Side-Chain Edits in a Minibinder Against a VapC Toxin

The target, a type II toxin-antitoxin system VapC family toxin from Kocuria: MTSDNKRAPRFVIDTCVIVSALMGDTENDPHPKADASVFELTQGEEGKSRLVLPAIVIAELNGTGILGGTNKPQAERQKMHSAITGYLDGLHFIPAEVDWFTAQTAAALAYDHMLKPMDALIAATALTVQADALLTWDDHLLRLDGKPDFTVPVRKPVDGGGQGAFDLAGPGFDPLQN

The starting binder, 66 residues long: MPKLNPKGIIFTLEKAFKRGKNSEGIKFLAQYAKDNRKEFVSFLVKKEDERTAEKFLEMVEEILSQ

Predicted structure:
């Protein structure tokens, strides 16, 4: 019997998880998402999980819909683009490429489960990297959970409760020293 | 521009700061926090305390000074 410790779980992160963490909840949202999304990102930064970002999510995060739509002035779109870039710069993600095999897997998932192409590519990435889970708020992806042809658990982000103190609150965090 | 989530920005900035990471995107988030300091300070005073909010603003100024 080995005494090896299990490595931290590998989670593939859907675009909407990053968006909900960055944007927060609206006051009319019946299903708050932001705290749970921030919590899952926090766990990745603390090494309690290994967050995998499908490379195509970088493009989707900068898509016209996320930047506010086709009617938004370019200056406003630039501010949102800069904020997204700040998030991607400030957090650690393991990048996952989409190769030919992953694209073929996505085609099958899109056909079999009526998924939009981007969702299918994200789901296929989770299979390709053998993720321990795919984290998403999207009901279309959530319905893959437990399907015979989809071996990766699919779940919503979970707020582990009691968001701990920020590192800033710790006595060793001193922005003015060294 | 839509209102951004202070919790996520504070988290991102503190992680970047501890790592010495300071890119144009990180500076943008720091400037956003400075431009909206009342909201960020109010959040941190409620969540933590006044000293943590003061440390946050010091960190923001340090990021922007580079």

The binder's opening loop and three helices lay across a site that included target Ala21 to Gly24, Asp35 to Glu45, Glu76 to His92, and the tail from Gln163 onward. All structures and binding effects described here are computed predictions, not experimental observations. Each step edited the incumbent, the best design up to that point.

Step 1. Changing alanine 16 to valine and lysine 55 to glutamate was predicted to be strongly deleterious. In helix 3, Lys55 had hydrogen-bonded to the backbone of target Leu168, Gly170 and Phe173. Glutamate, which cannot donate to backbone carbonyls, made no lasting contact. Position 16, in helix 1, only grazed the target with either residue, so losing the lysine was the likelier cause.

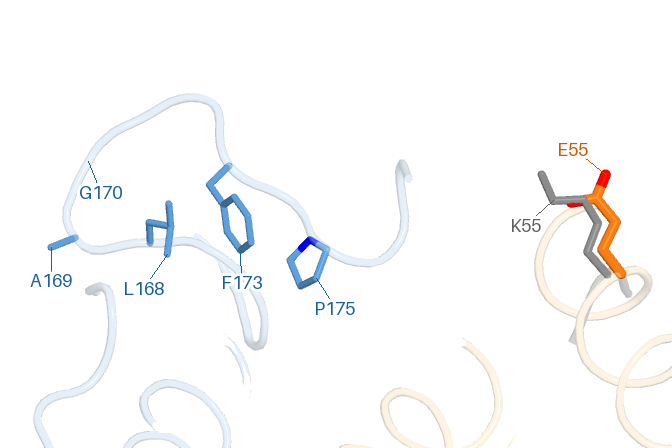
Lysine 55 to glutamate near target Leu168, Gly170 and Phe173, with the old side chain gray, the new one orange and target residues blue. The close-ups each come from a single predicted structure, whose polar contacts are dashed; the text counts only contacts that most of the models share.

Step 2. Lysine 3 to serine with threonine 12 to serine was predicted to be neutral, and the incumbent stayed. Position 3, in the opening loop, remained peripheral. In helix 1, Ser12 gave up packing against target Gly90 and Leu91 but hydrogen-bonded to the Tyr87 backbone, perhaps an even exchange.

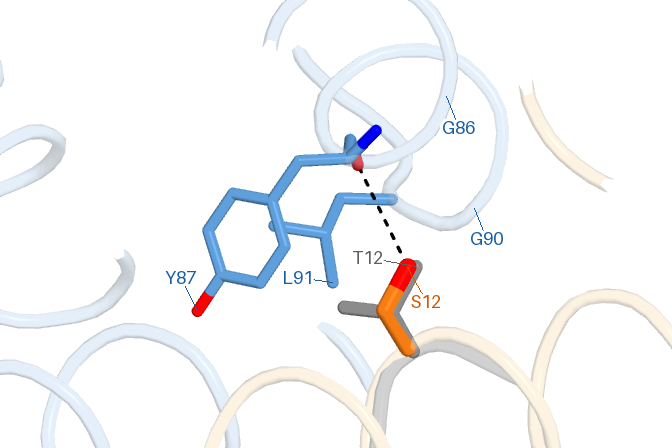
Threonine 12 to serine near target Tyr87, Gly90 and Leu91.

Step 3. Glycine 8 to serine and isoleucine 10 to threonine, both in helix 1, were favored by the calculation and carried forward. Gly8 had scarcely reached the target, whereas Ser8 hydrogen-bonded to the target's Ala21 backbone and to Tyr87. Thr10 preserved the packing on target Phe166. The added hydroxyl at position 8 offered a plausible explanation, although neither edit was tested alone.

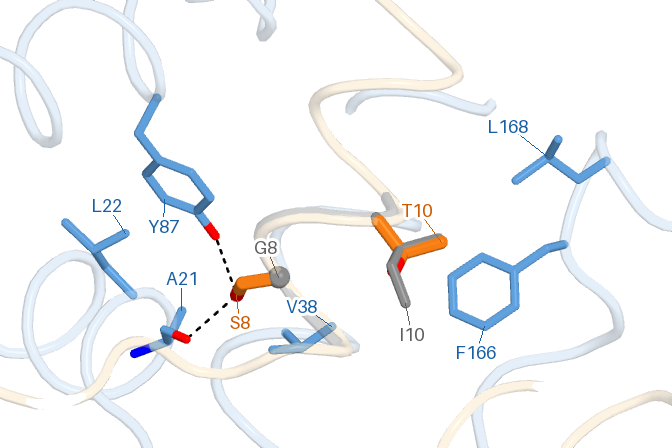
Glycine 8 to serine and isoleucine 10 to threonine, with target Ala21, Tyr87 and Phe166.

Step 4. Lysine 18 to leucine with threonine 52 to valine scored about level with the incumbent and was not kept. In helix 1, Leu18 lost the salt bridge to target Asp167 but still lay against that residue and Phe173, suggesting that packing could suffice here. In helix 3, Val52 matched threonine's contacts with target Leu168 and Ala169.

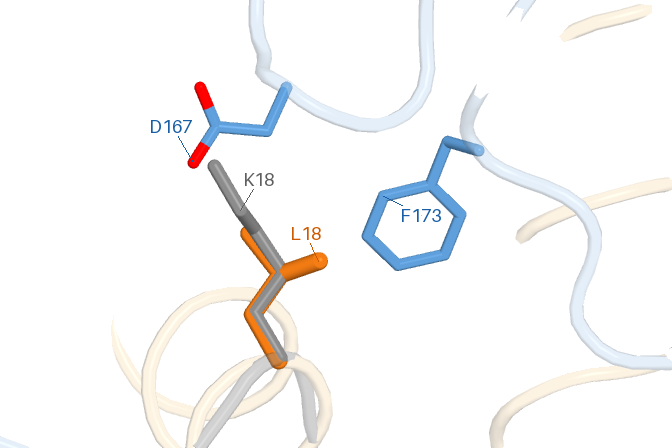
Lysine 18 to leucine beside target Asp167 and Phe173.

Step 5. Methionine 1 to tyrosine with leucine 29 to tryptophan scored far below the incumbent. Tyr1 lost methionine's contacts with target Glu76 and Lys79. In helix 2, Trp29 still packed on target Ala83 and Gly86, adding contact with Leu22 and a hydrogen bond to the Ala83 backbone. Either the detached terminus or the ring's bulk may have outweighed those gains.

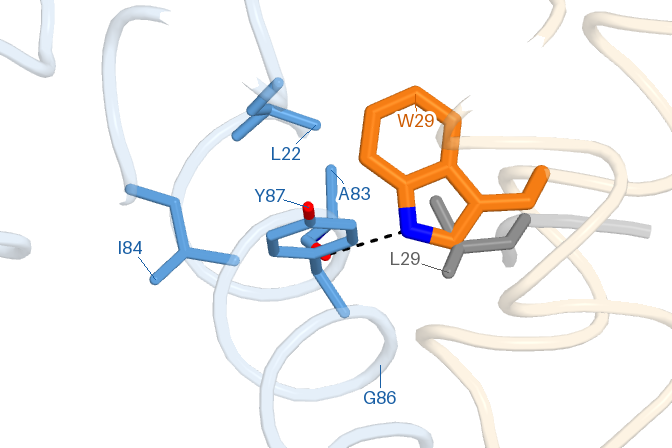
Leucine 29 to tryptophan near target Leu22, Ala83 and Gly86.

Step 6. The calculation strongly disfavored lysine 55 to aspartate with glutamate 62 to arginine, both in helix 3. Asp55 touched only target Pro175, and the lysine's hydrogen bonds disappeared. Arg62 gained a bond to the Pro175 backbone, apparently too little to compensate. As in step 1, an acid could not do the lysine's work.

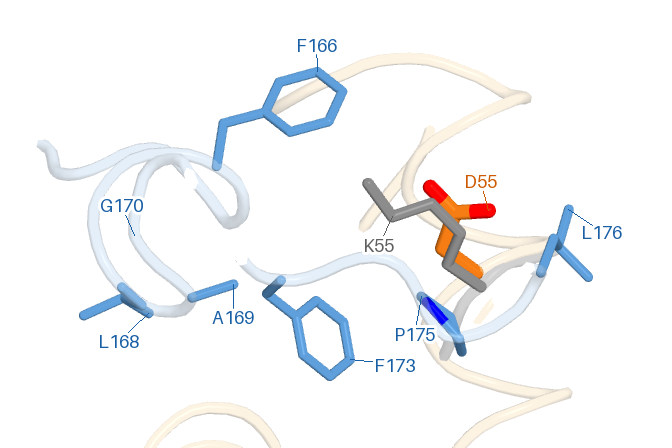
Lysine 55 to aspartate near target Leu168, Gly170, Phe173 and Pro175.

Step 7. Leucine 4 to lysine with lysine 18 to alanine was far inferior by the score. The variant could not be placed reliably on the target, so its contacts were unknown. Leu4, in the opening loop, had packed against target Leu22 and Met80, nonpolar neighbors ill suited to a charge. Alanine was probably too short to replace Lys18 against target Phe173. Either edit could have been responsible.

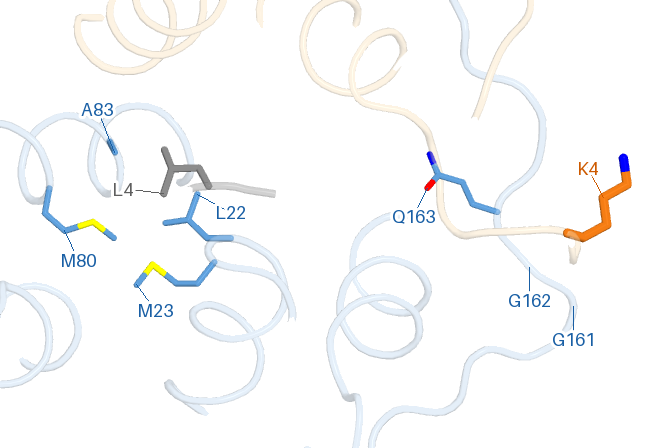
Leucine 4 to lysine near target Leu22 and Met80, with the variant superimposed on the earlier design's pose.

Step 8. Lysine 55 to arginine and phenylalanine 56 to leucine were predicted to be neutral together and were not adopted. Arginine, also a long cationic donor, retained the hydrogen bonds to the backbone of target Leu168, Gly170 and Phe173. Leu56 still packed on target Leu168, so an aromatic ring seemed unnecessary there.

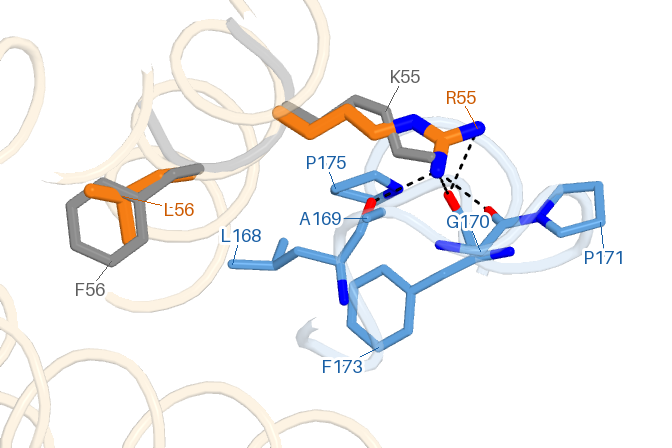
Lysine 55 to arginine and phenylalanine 56 to leucine, with target Leu168, Gly170 and Phe173.

Step 9. Lysine 15 to arginine with glutamate 58 to methionine left the score essentially unchanged, and the incumbent remained. In helix 1, Arg15 kept the salt bridge to target Asp167 and added one to Glu45. In helix 3, Met58 removed a negative charge near target Asp174 while still packing on Pro175 and Leu176. The contacts did not explain why these attractive changes brought no gain.

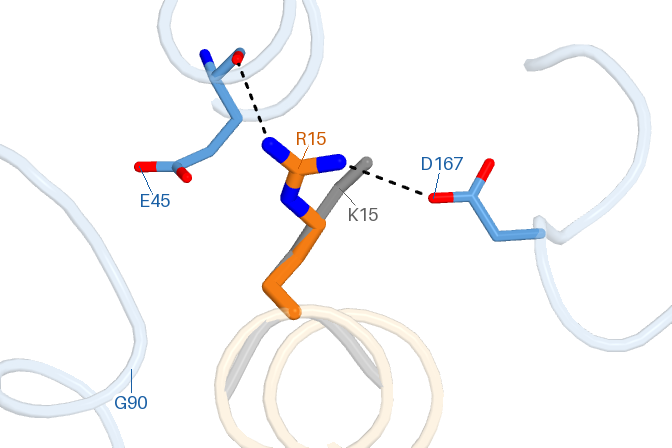
Lysine 15 to arginine beside target Glu45 and Asp167.

Step 10. Serine 8 to arginine with lysine 18 to tryptophan was predicted to be highly deleterious. Arg8 pressed against target Ala21, Val38 and Tyr87 without serine's hydrogen bonds, suggesting a space better suited to a small residue. Trp18 left target Asp167 and Phe173 for Asp174. Both positions lost interactions, and their effects could not be separated.

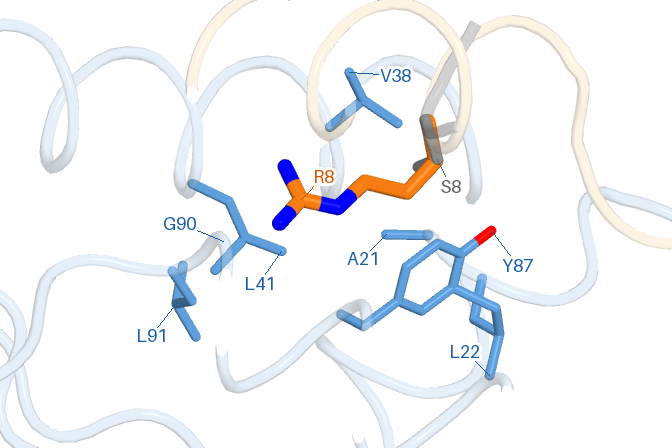
Serine 8 to arginine among target Ala21, Val38 and Tyr87.

Step 11. Lysine 55 to tyrosine with phenylalanine 56 to histidine scored below the incumbent. Neither new residue held a contact, so both the backbone hydrogen bonds and the packing on target Leu168 were lost at these positions. Tyrosine's rigid ring and single hydroxyl were presumably a poor substitute for a flexible, charged donor.

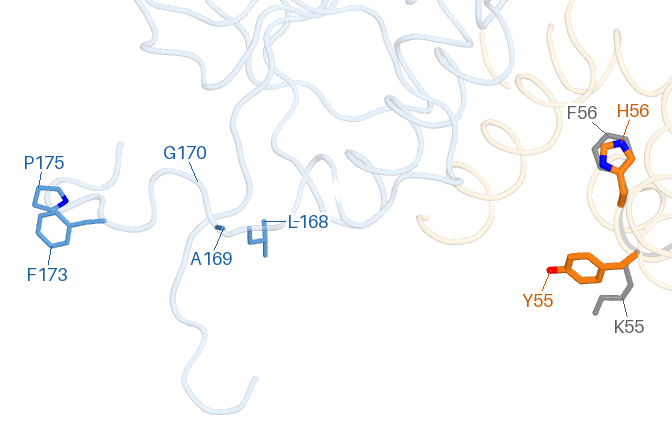
Lysine 55 to tyrosine and phenylalanine 56 to histidine, with target Leu168, Gly170 and Phe173.

Step 12. Phenylalanine 11 to leucine with serine 23 to threonine was superior by the score and became the incumbent. In helix 1, Leu11 packed on target Thr42 and Leu91 but no longer on Glu45, which binder Lys15 now lay against. Binder Thr12 gained a hydrogen bond to the target's Tyr87 backbone. Thr23, in the loop after helix 1, kept serine's hydrogen bond to target Asp89 and added packing. The smaller leucine may have let the helix settle, but either edit could have contributed.

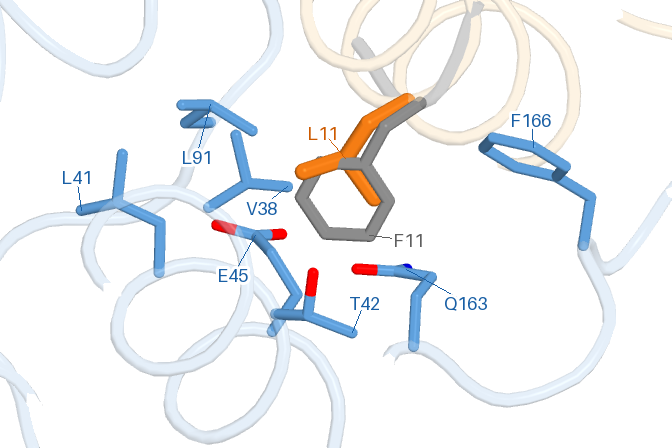
Phenylalanine 11 to leucine near target Thr42, Glu45 and Leu91.

Step 13. Lysine 18 to aspartate with phenylalanine 28 to leucine was disfavored by the calculation. Asp18 lost its hold on target Asp167 and Phe173, plausibly because it was short and repelled by the neighboring acid. In helix 2, Phe28 had covered target Lys79, Ser82 and Ala83, while leucine reached only Ala83.

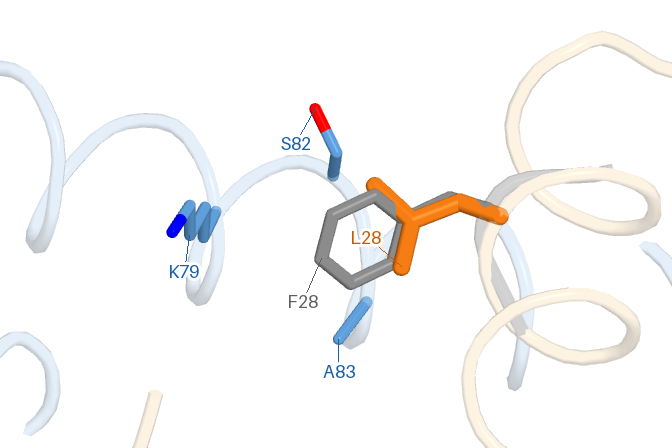
Phenylalanine 28 to leucine beside target Lys79, Ser82 and Ala83.

Step 14. Serine 8 to glycine with alanine 16 to proline fell far below the incumbent in score. Gly8 bonded to target Tyr87 through its backbone but lost the link to Ala21, and Pro16 made no stable contact. Proline lacks the amide hydrogen that a helix needs, so distortion of helix 1 may have compounded the loss of the hydroxyl.

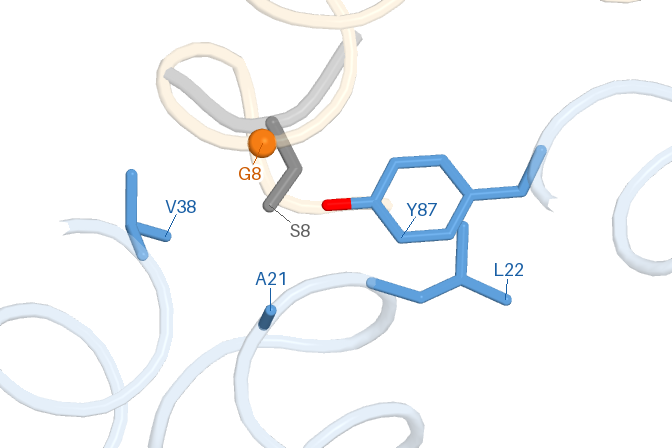
Serine 8 to glycine near target Ala21 and Tyr87.

Step 15. A large deleterious effect was predicted for leucine 4 to alanine with lysine 18 to arginine. Arg18 preserved the salt bridge to target Asp167 and the packing on Phe173. Ala4, however, only brushed target Leu22 and Met23 and lost Met80. Together with step 7, this suggested that position 4 needed a sizable hydrophobic side chain.

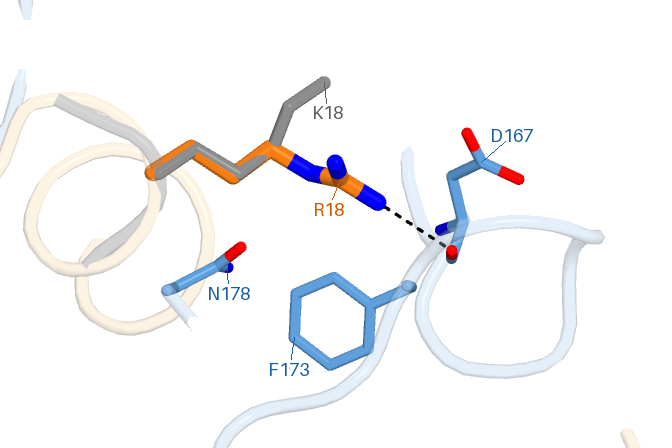
Lysine 18 to arginine beside target Asp167 and Phe173.

Step 16. Lysine 3 to arginine with phenylalanine 28 to leucine was predicted to be neutral and was not retained. Position 3 stayed at the margin, and Leu28 packed on target Ser82 and Ala83, though not Lys79. Because leucine was tolerated here, Asp18 was the more probable cause of the decline in step 13.

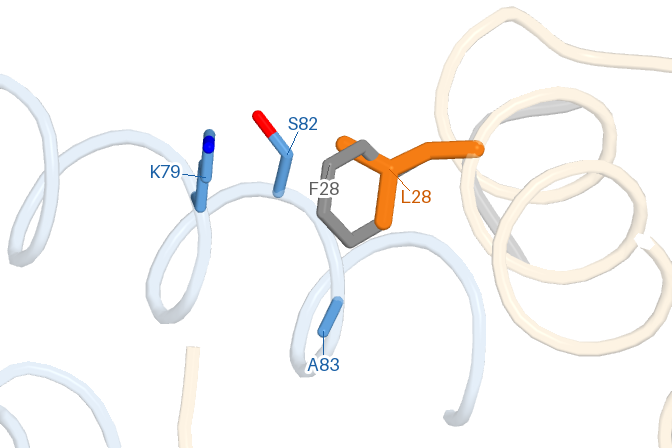
Phenylalanine 28 to leucine against target Lys79, Ser82 and Ala83.

The best design came from step 12 and carried Ser8, Thr10, Leu11 and Thr23. It scored far above the starting binder, with a confidently predicted interface.

Its sequence: MPKLNPKSITLTLEKAFKRGKNTEGIKFLAQYAKDNRKEFVSFLVKKEDERTAEKFLEMVEEILSQ

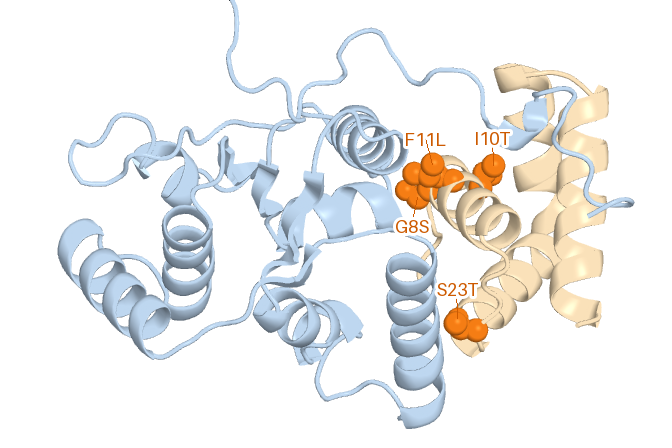
The final complex, with the target pale blue, the binder pale orange and the side chains that differ from the start as orange spheres.

For this target, the predictions favored a hydrophobic residue at binder position 4 against target Leu22 and Met80, a small hydroxyl at 8 between target Ala21 and Tyr87, and lysine or arginine at 55 to bond with the backbone of the target's tail. Position 18 suited a side chain able to lie along target Asp167 and Phe173, such as lysine or leucine. Leucine at 11 and threonine at 10 and 23 belonged to the favored pairs, while 28 and 56 accepted phenylalanine or leucine. Binder Glu14 and Arg19, never edited, also linked helix 1 to the target's tail and Glu45, respectively.

The calculations argued against acids at 18 or 55, tyrosine at 55, a charged or very small residue at 4, bulk at 8 and proline within helix 1. Because edits came in pairs, these preferences remained inferences, and added contacts alone did not guarantee better predicted binding.